The target is a bacterial DUF507 family protein, possibly just one domain of it. The site is a mostly helical surface that mixes hydrophobic side chains with acidic and basic ones, and the binder is a 115-residue nanobody (VHH). All structures and binding outcomes here come from computation, not measurement.

Target sequence: MKLNKEMIDYLSKQIVVQLEEKGLIETGKEQIGVRETVSGIITNDLLVEDKLNDEVKILLEEMGDELDKKNINYRKMFQLVKQKLARERGLIL

Starting nanobody: QLQLVESGGGLVQAGGSMRLSCAASRNIMFMEMGWHRQAPGKQRELVAKILLGRTDYADSVKGRFTISRDNTKNTVYLQMNSLKVEDTAVYYCAALDLETDTEYWGQGTQVTVSS

Modelled complex:
Amino acid sequence: MKLNKEMIDYLSKQIVVQLEEKGLIETGKEQIGVRETVSGIITNDLLVEDKLNDEVKILLEEMGDELDKKNINYRKMFQLVKQKLARERGLIL
Amino acid sequence: QLQLVESGGGLVQAGGSMRLSCAASRNIMFMEMGWHRQAPGKQRELVAKILLGRTDYADSVKGRFTISRDNTKNTVYLQMNSLKVEDTAVYYCAALDLETDTEYWGQGTQVTVSS
């Protein structure tokens, strides 16, 4: 499921408001800052695969044209490296 | 199918430096290469690993050891600086083939650090 910024901000607001209403947290004058922090955490977690894809791209780009010289399938190598890093980090893709 | 041969070990004084080499019998560009060590009476532990340009180190060696590779020579290196007596161990080269999930190991080379 893909969440846009407005949905993430809404969820973050609901989380913080509900926790305050239940007495589980107190934000005082900093409620907006707390909500922005929660939104950042949600955004980062939902973008984990995108960040992994970018990391693998950078690693392969650093090889330059060695992939072409060795006649190596870029898409196959991308997926092998991505799966290796995902397993290492405990990510489910 | 893949042979790994370590070299460069020996005796060194504490505070000294040493470089280990691991020659592979074929292309290692797309393998995760690593160095492990086993001290007497202890379990084998990861020292450093490298996949493409990405490196990782055990906390005990960070800042002192550097893993690197030369793809044209199919060789992986471990530069060890500021050596301590605690670094004394048999050092093993290892390779993980990402395509097959097969691990390959060298025979090991002894590193002894004297005070």

Residues are numbered sequentially along each chain, not by an antibody scheme, and every substitution is in the binder.

Trial 1 combines L52Y in CDR2 with L98I in CDR3 and is expected to reduce affinity. Originally, L52 rests on target L59, M63 and V81, and L98 on target L80, V81 and K84. The variant cannot be placed reliably, so its contacts do not tell us which substitution is responsible. Both leucines stay.

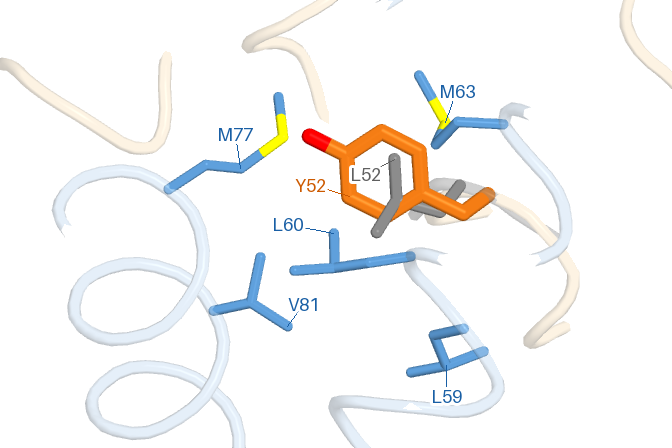
L52Y near target L59, M63 and V81, with the old side chain in gray, the new one in orange and target residues in blue. The close-ups each come from a single predicted structure, whose polar contacts are dashed; the discussion ignores those that don't recur across predictions.

In trial 2, D101R in CDR3 is expected to leave affinity about the same. A salt bridge with target R87 gives way to neighboring positive charges, which suggests that the bridge contributes little here. The starting design is kept.

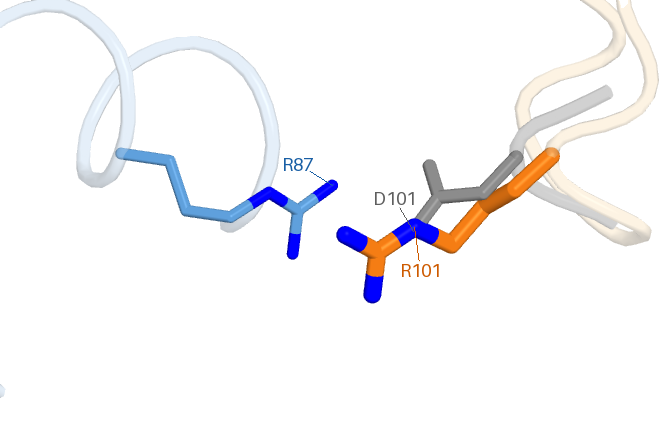
D101R beside target R87.

Trial 3 makes G53K in CDR2, which is expected to enhance affinity. Glycine only grazes target L59 and E62, whereas lysine lies against target E62 and M63. Its long side chain probably covers surface that glycine leaves open, and a positive charge suits this acidic neighborhood. K53 is carried forward.

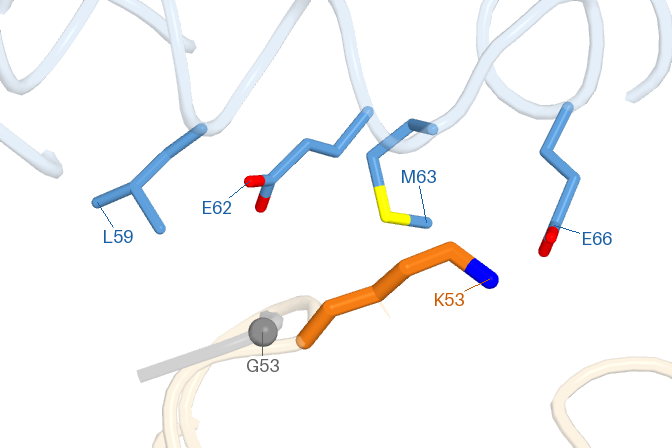
G53K with target L59, E62, M63 and E66.

Next door, R54S in trial 4 is expected to reduce affinity sharply. Arginine lies along target L59 and L85 and forms a salt bridge with target E88, while serine retains only the L59 contact. Binder M29, F30 and K53 also lose some packing. Serine seems too short for this spot, and R54 stays.

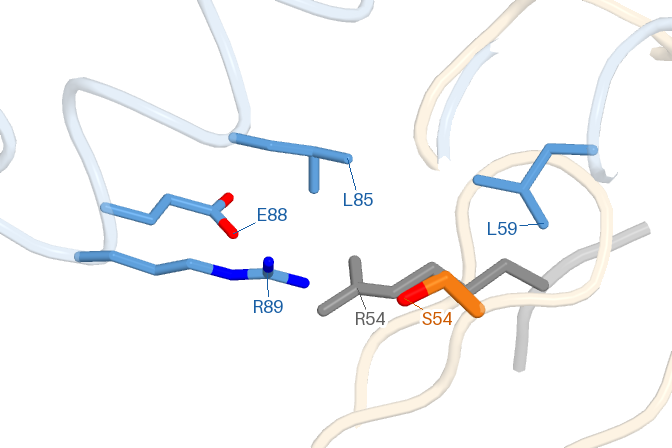
R54S with target L59, L85, E88 and R89.

Trial 5 pairs R54K with D101R, and together they are expected to enhance affinity. K54 still reaches target L59 and L85 but has no salt bridge to target E88, so reach may matter more at this position than that bridge. R101 leans against target R87 despite the shared charge. Since D101R alone made little difference earlier, R54K may be the larger contributor, though the contacts do not clearly explain the gain. Both join the best design so far.

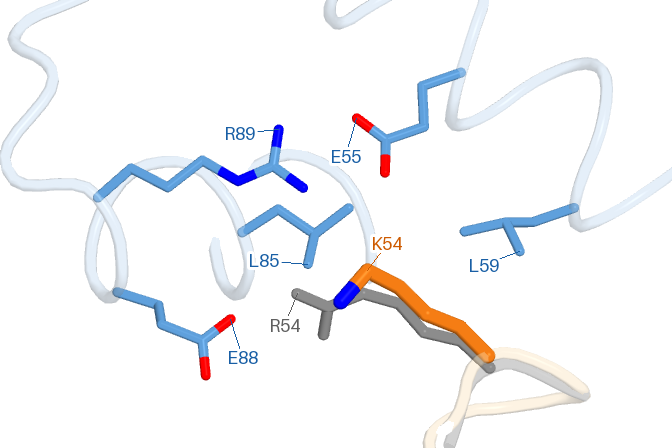
R54K among target E55, L59, L85, E88 and R89.

With K53R, L96A, R101D and T102D, trial 6 is expected to reduce affinity. R53 keeps lysine's contacts and adds a salt bridge to target E66, and D101 pairs with target R87 again. In CDR3, however, A96 hardly reaches target K84, which leucine lay against, while position 102 makes no lasting contact either way. The lost packing may outweigh the new bridges, but no substitution is isolated, and none is kept.

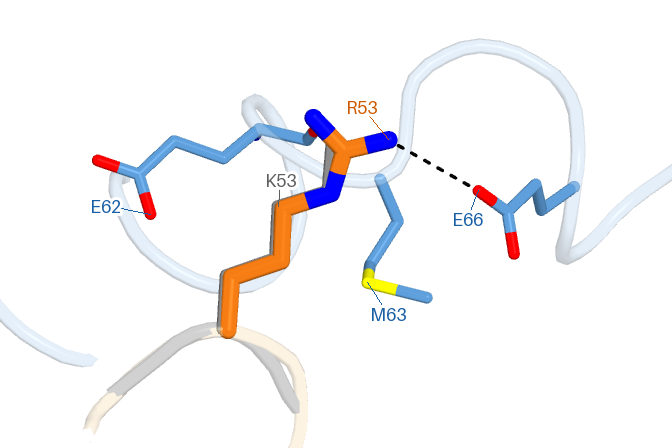
K53R with target E62, M63 and E66.

Trial 7, E32D in CDR1, is expected to reduce affinity. Either acid touches target K84, forms a salt bridge with it and sits near target E88, and binder L52 even gains contact with target M77. The contacts therefore leave the loss unexplained, although the shorter aspartate may meet the lysine at a poorer angle. E32 remains.

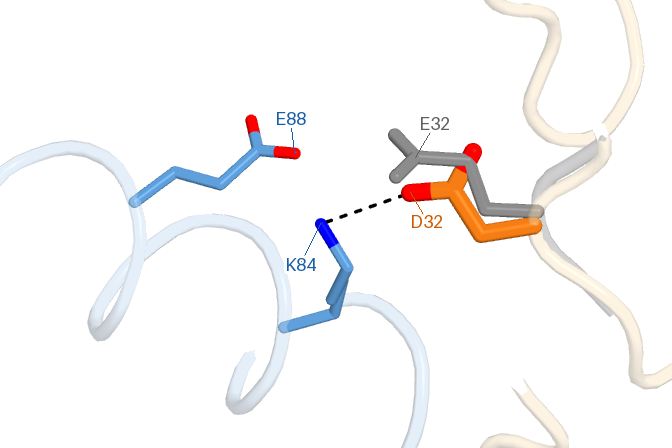
E32D next to target K84 and E88.

Trial 8 brings I28T and M29E in CDR1 together with L96E and T102I in CDR3, a set that is expected to enhance affinity. E29 gives up methionine's contacts with target L67 and I72, keeps target M63 and forms a salt bridge with target K70, despite lying against the acidic target E66. E96 replaces leucine's packing with salt bridges to target K84 and R87. Positions 28 and 102 make no consistent contact before or after.

Meanwhile, binder F30 leaves target L80 and gains target M63, E66 and L67, and binder N71 loses a hydrogen bond to target E66. Matching the target's basic residues with acids plausibly helps, as may the resettled phenylalanine, but the credit belongs to the set. All four are carried forward.

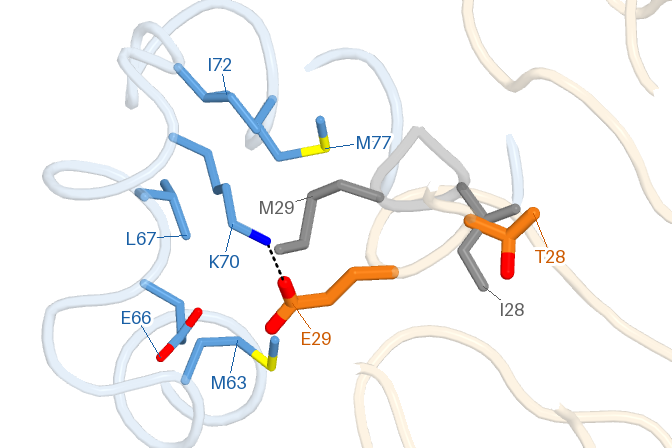
M29E and I28T with target M63, E66, L67, K70 and I72.

In trial 9, the combination of K53R, K54R, E96L and R101D is expected to reduce affinity. R54 forms salt bridges with target E55 and E88, and D101 with target R87. Against that, R53 loses target M63 and the hydrogen bond to the backbone of target E62, and L96 trades glutamate's salt bridges for packing against target K84. Where a charge pair sits may matter more than simply adding one. The best design so far is unchanged.

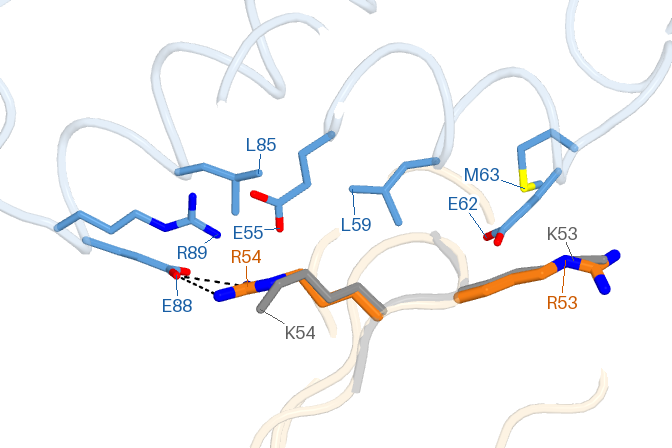
K54R and K53R with target E55, E62, M63, L85 and E88.

Trial 10 introduces E96W and L98W, which are expected to reduce affinity greatly. They replace the acid that pairs with target K84 and R87 and the leucine seated on target L80, V81 and K84. No dependable binding arrangement emerges, so crowding by the large rings and loss of charge are only possible explanations. Neither is adopted.

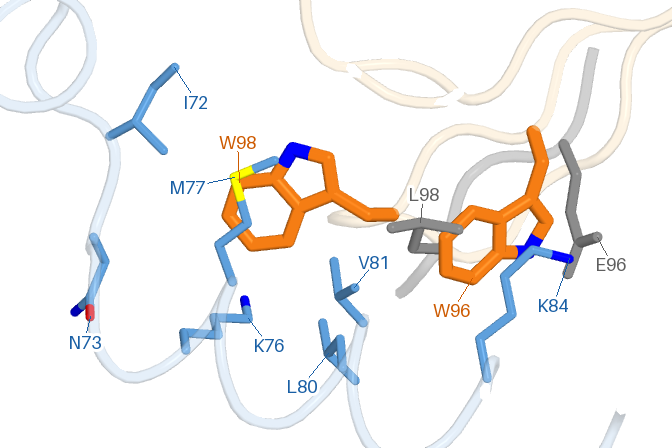
L98W and E96W with target K76, M77, L80, V81 and K84.

N27E in CDR1 and L98F make up trial 11 and are expected to reduce affinity. E27 turns a glancing contact with target K70 into a salt bridge. F98 keeps target V81 but exchanges target L80 and K84 for M77, and binder F30, L52 and K54 each lose some packing. The ring may be nudging the nanobody out of position, though its effect is not isolated. The pair is dropped.

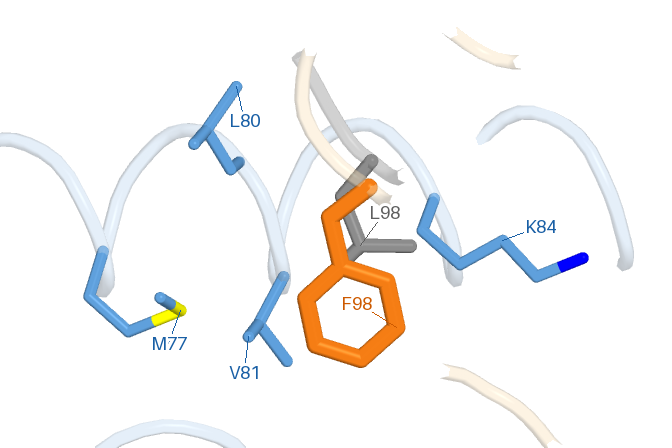
L98F with target M77, L80, V81 and K84.

Trial 12 reverses a charge with K53E and is expected to reduce affinity. Glutamate still touches target E62 but loses both the hydrogen bond to its backbone and the contact with target M63. Placing acid beside acid probably adds repulsion as well, and K53 is retained.

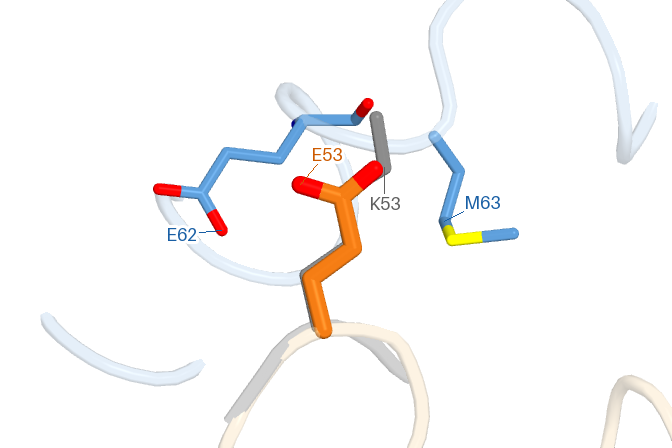
K53E beside target E62 and M63.

For L52R in trial 13, a large reduction in affinity is expected. Leucine now sits against target L59, L60 and M63, and the arginine variant cannot be positioned with confidence. A likely reason is the cost of moving a charged group out of water onto such a hydrophobic patch. L52 stays.

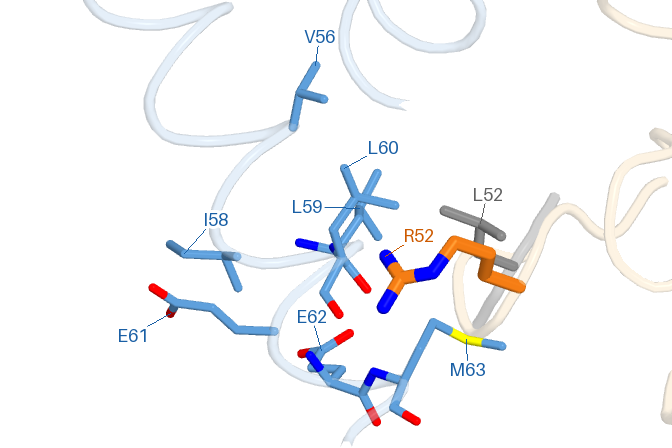
L52R, laid onto the earlier design's pose, with target L59, L60 and M63.

Trial 14 combines E29Q and E32Q in CDR1 with K49R and L51W in CDR2, and is expected to reduce affinity substantially. The glutamines hydrogen-bond to target E66 and K84, but the salt bridges to target K70 and K84 are gone. R49 keeps the bridge to target E88 while bringing positive charge near target K84. W51 covers target L59, V81, K84 and L85, where leucine made little contact, yet binder L52 loses target L59 and L60, and binder K53 loses its hydrogen bond. Lost charge pairing and a displaced CDR2 could both contribute. None is kept.

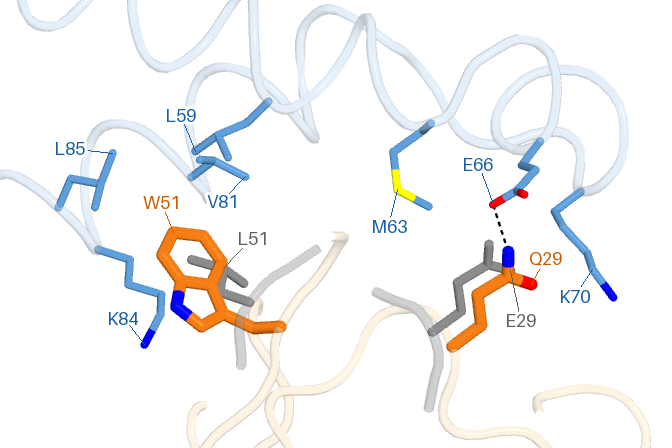
E29Q and L51W with target L59, E66, K70, V81, K84 and L85.

Trial 15 tests L98Y alone, and it is expected to reduce affinity markedly. Like phenylalanine, tyrosine contacts target M77 and V81 and lets go of target L80 and K84. Binder F30, L52 and K53 also lose packing. This single substitution is firmer evidence that an aromatic ring here unsettles the wider interface, and L98 is retained.

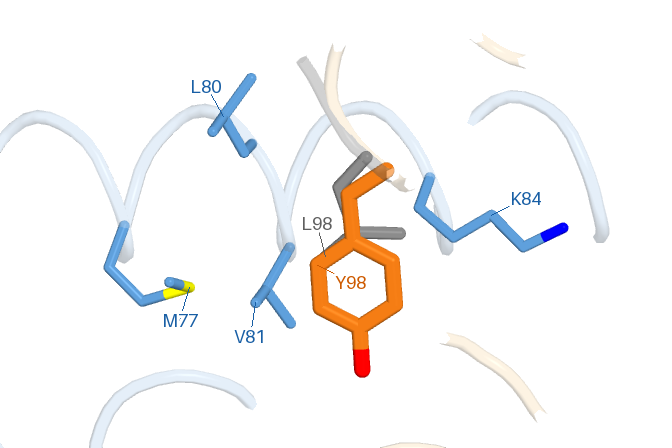
L98Y with target M77, L80, V81 and K84.

In trial 16, E32K is expected to reduce affinity severely. The variant has no trustworthy placement from which to read contacts. Lysine might have suited the nearby target E88, but it removes the acid paired with target K84 and presumably repels that residue. E32 stays.

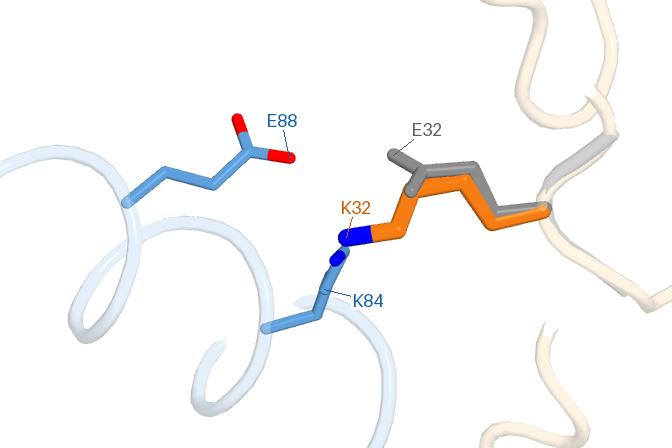
E32K, laid onto the earlier design's pose, with target K84 and E88.

The overall best is the design from trial 8, carrying I28T, M29E, G53K, R54K, L96E, D101R and T102I. It is predicted to bind far better than the starting nanobody, with moderate confidence in the modelled interface.

Final sequence: QLQLVESGGGLVQAGGSMRLSCAASRNTEFMEMGWHRQAPGKQRELVAKILLKKTDYADSVKGRFTISRDNTKNTVYLQMNSLKVEDTAVYYCAAEDLETRIEYWGQGTQVTVSS

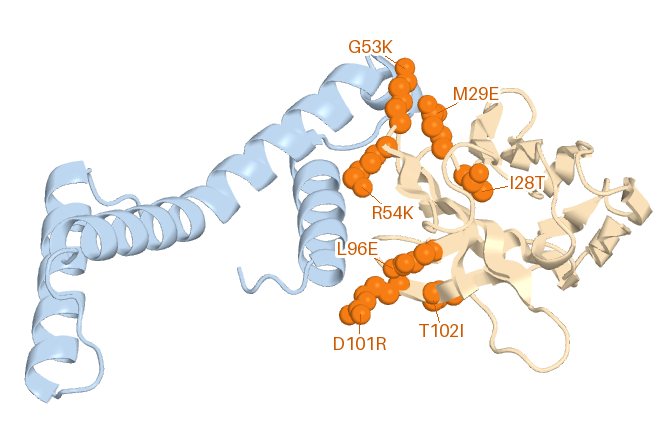
The whole final complex, with the target in pale blue, the binder in pale orange and side chains that differ from the start as orange spheres.

Against this target, the predictions favor a hydrophobic center surrounded by well-placed charges. Binder F30 spreads over target M63, L67, I72 and M77, although it was never varied. Leucine is favored at binder position 52, facing target L59, L60 and M63, and at 98, facing target L80, V81 and K84.

Around that center, they favor lysine at 53 against target E62 and M63, a long side chain such as lysine at 54 to reach target L85, and glutamate at 32 for target K84. Glutamates at 29 and 96, pairing with target K70, K84 and R87, are favored as part of a group, while the charge at 101 seems to matter little. The predictions argue against aromatic rings at 98, arginine at 52, an acid at 53, serine at 54, and shortening or reversing the acid at 32. They also suggest caution about any new salt bridge that comes with lost contacts at 53 or 98.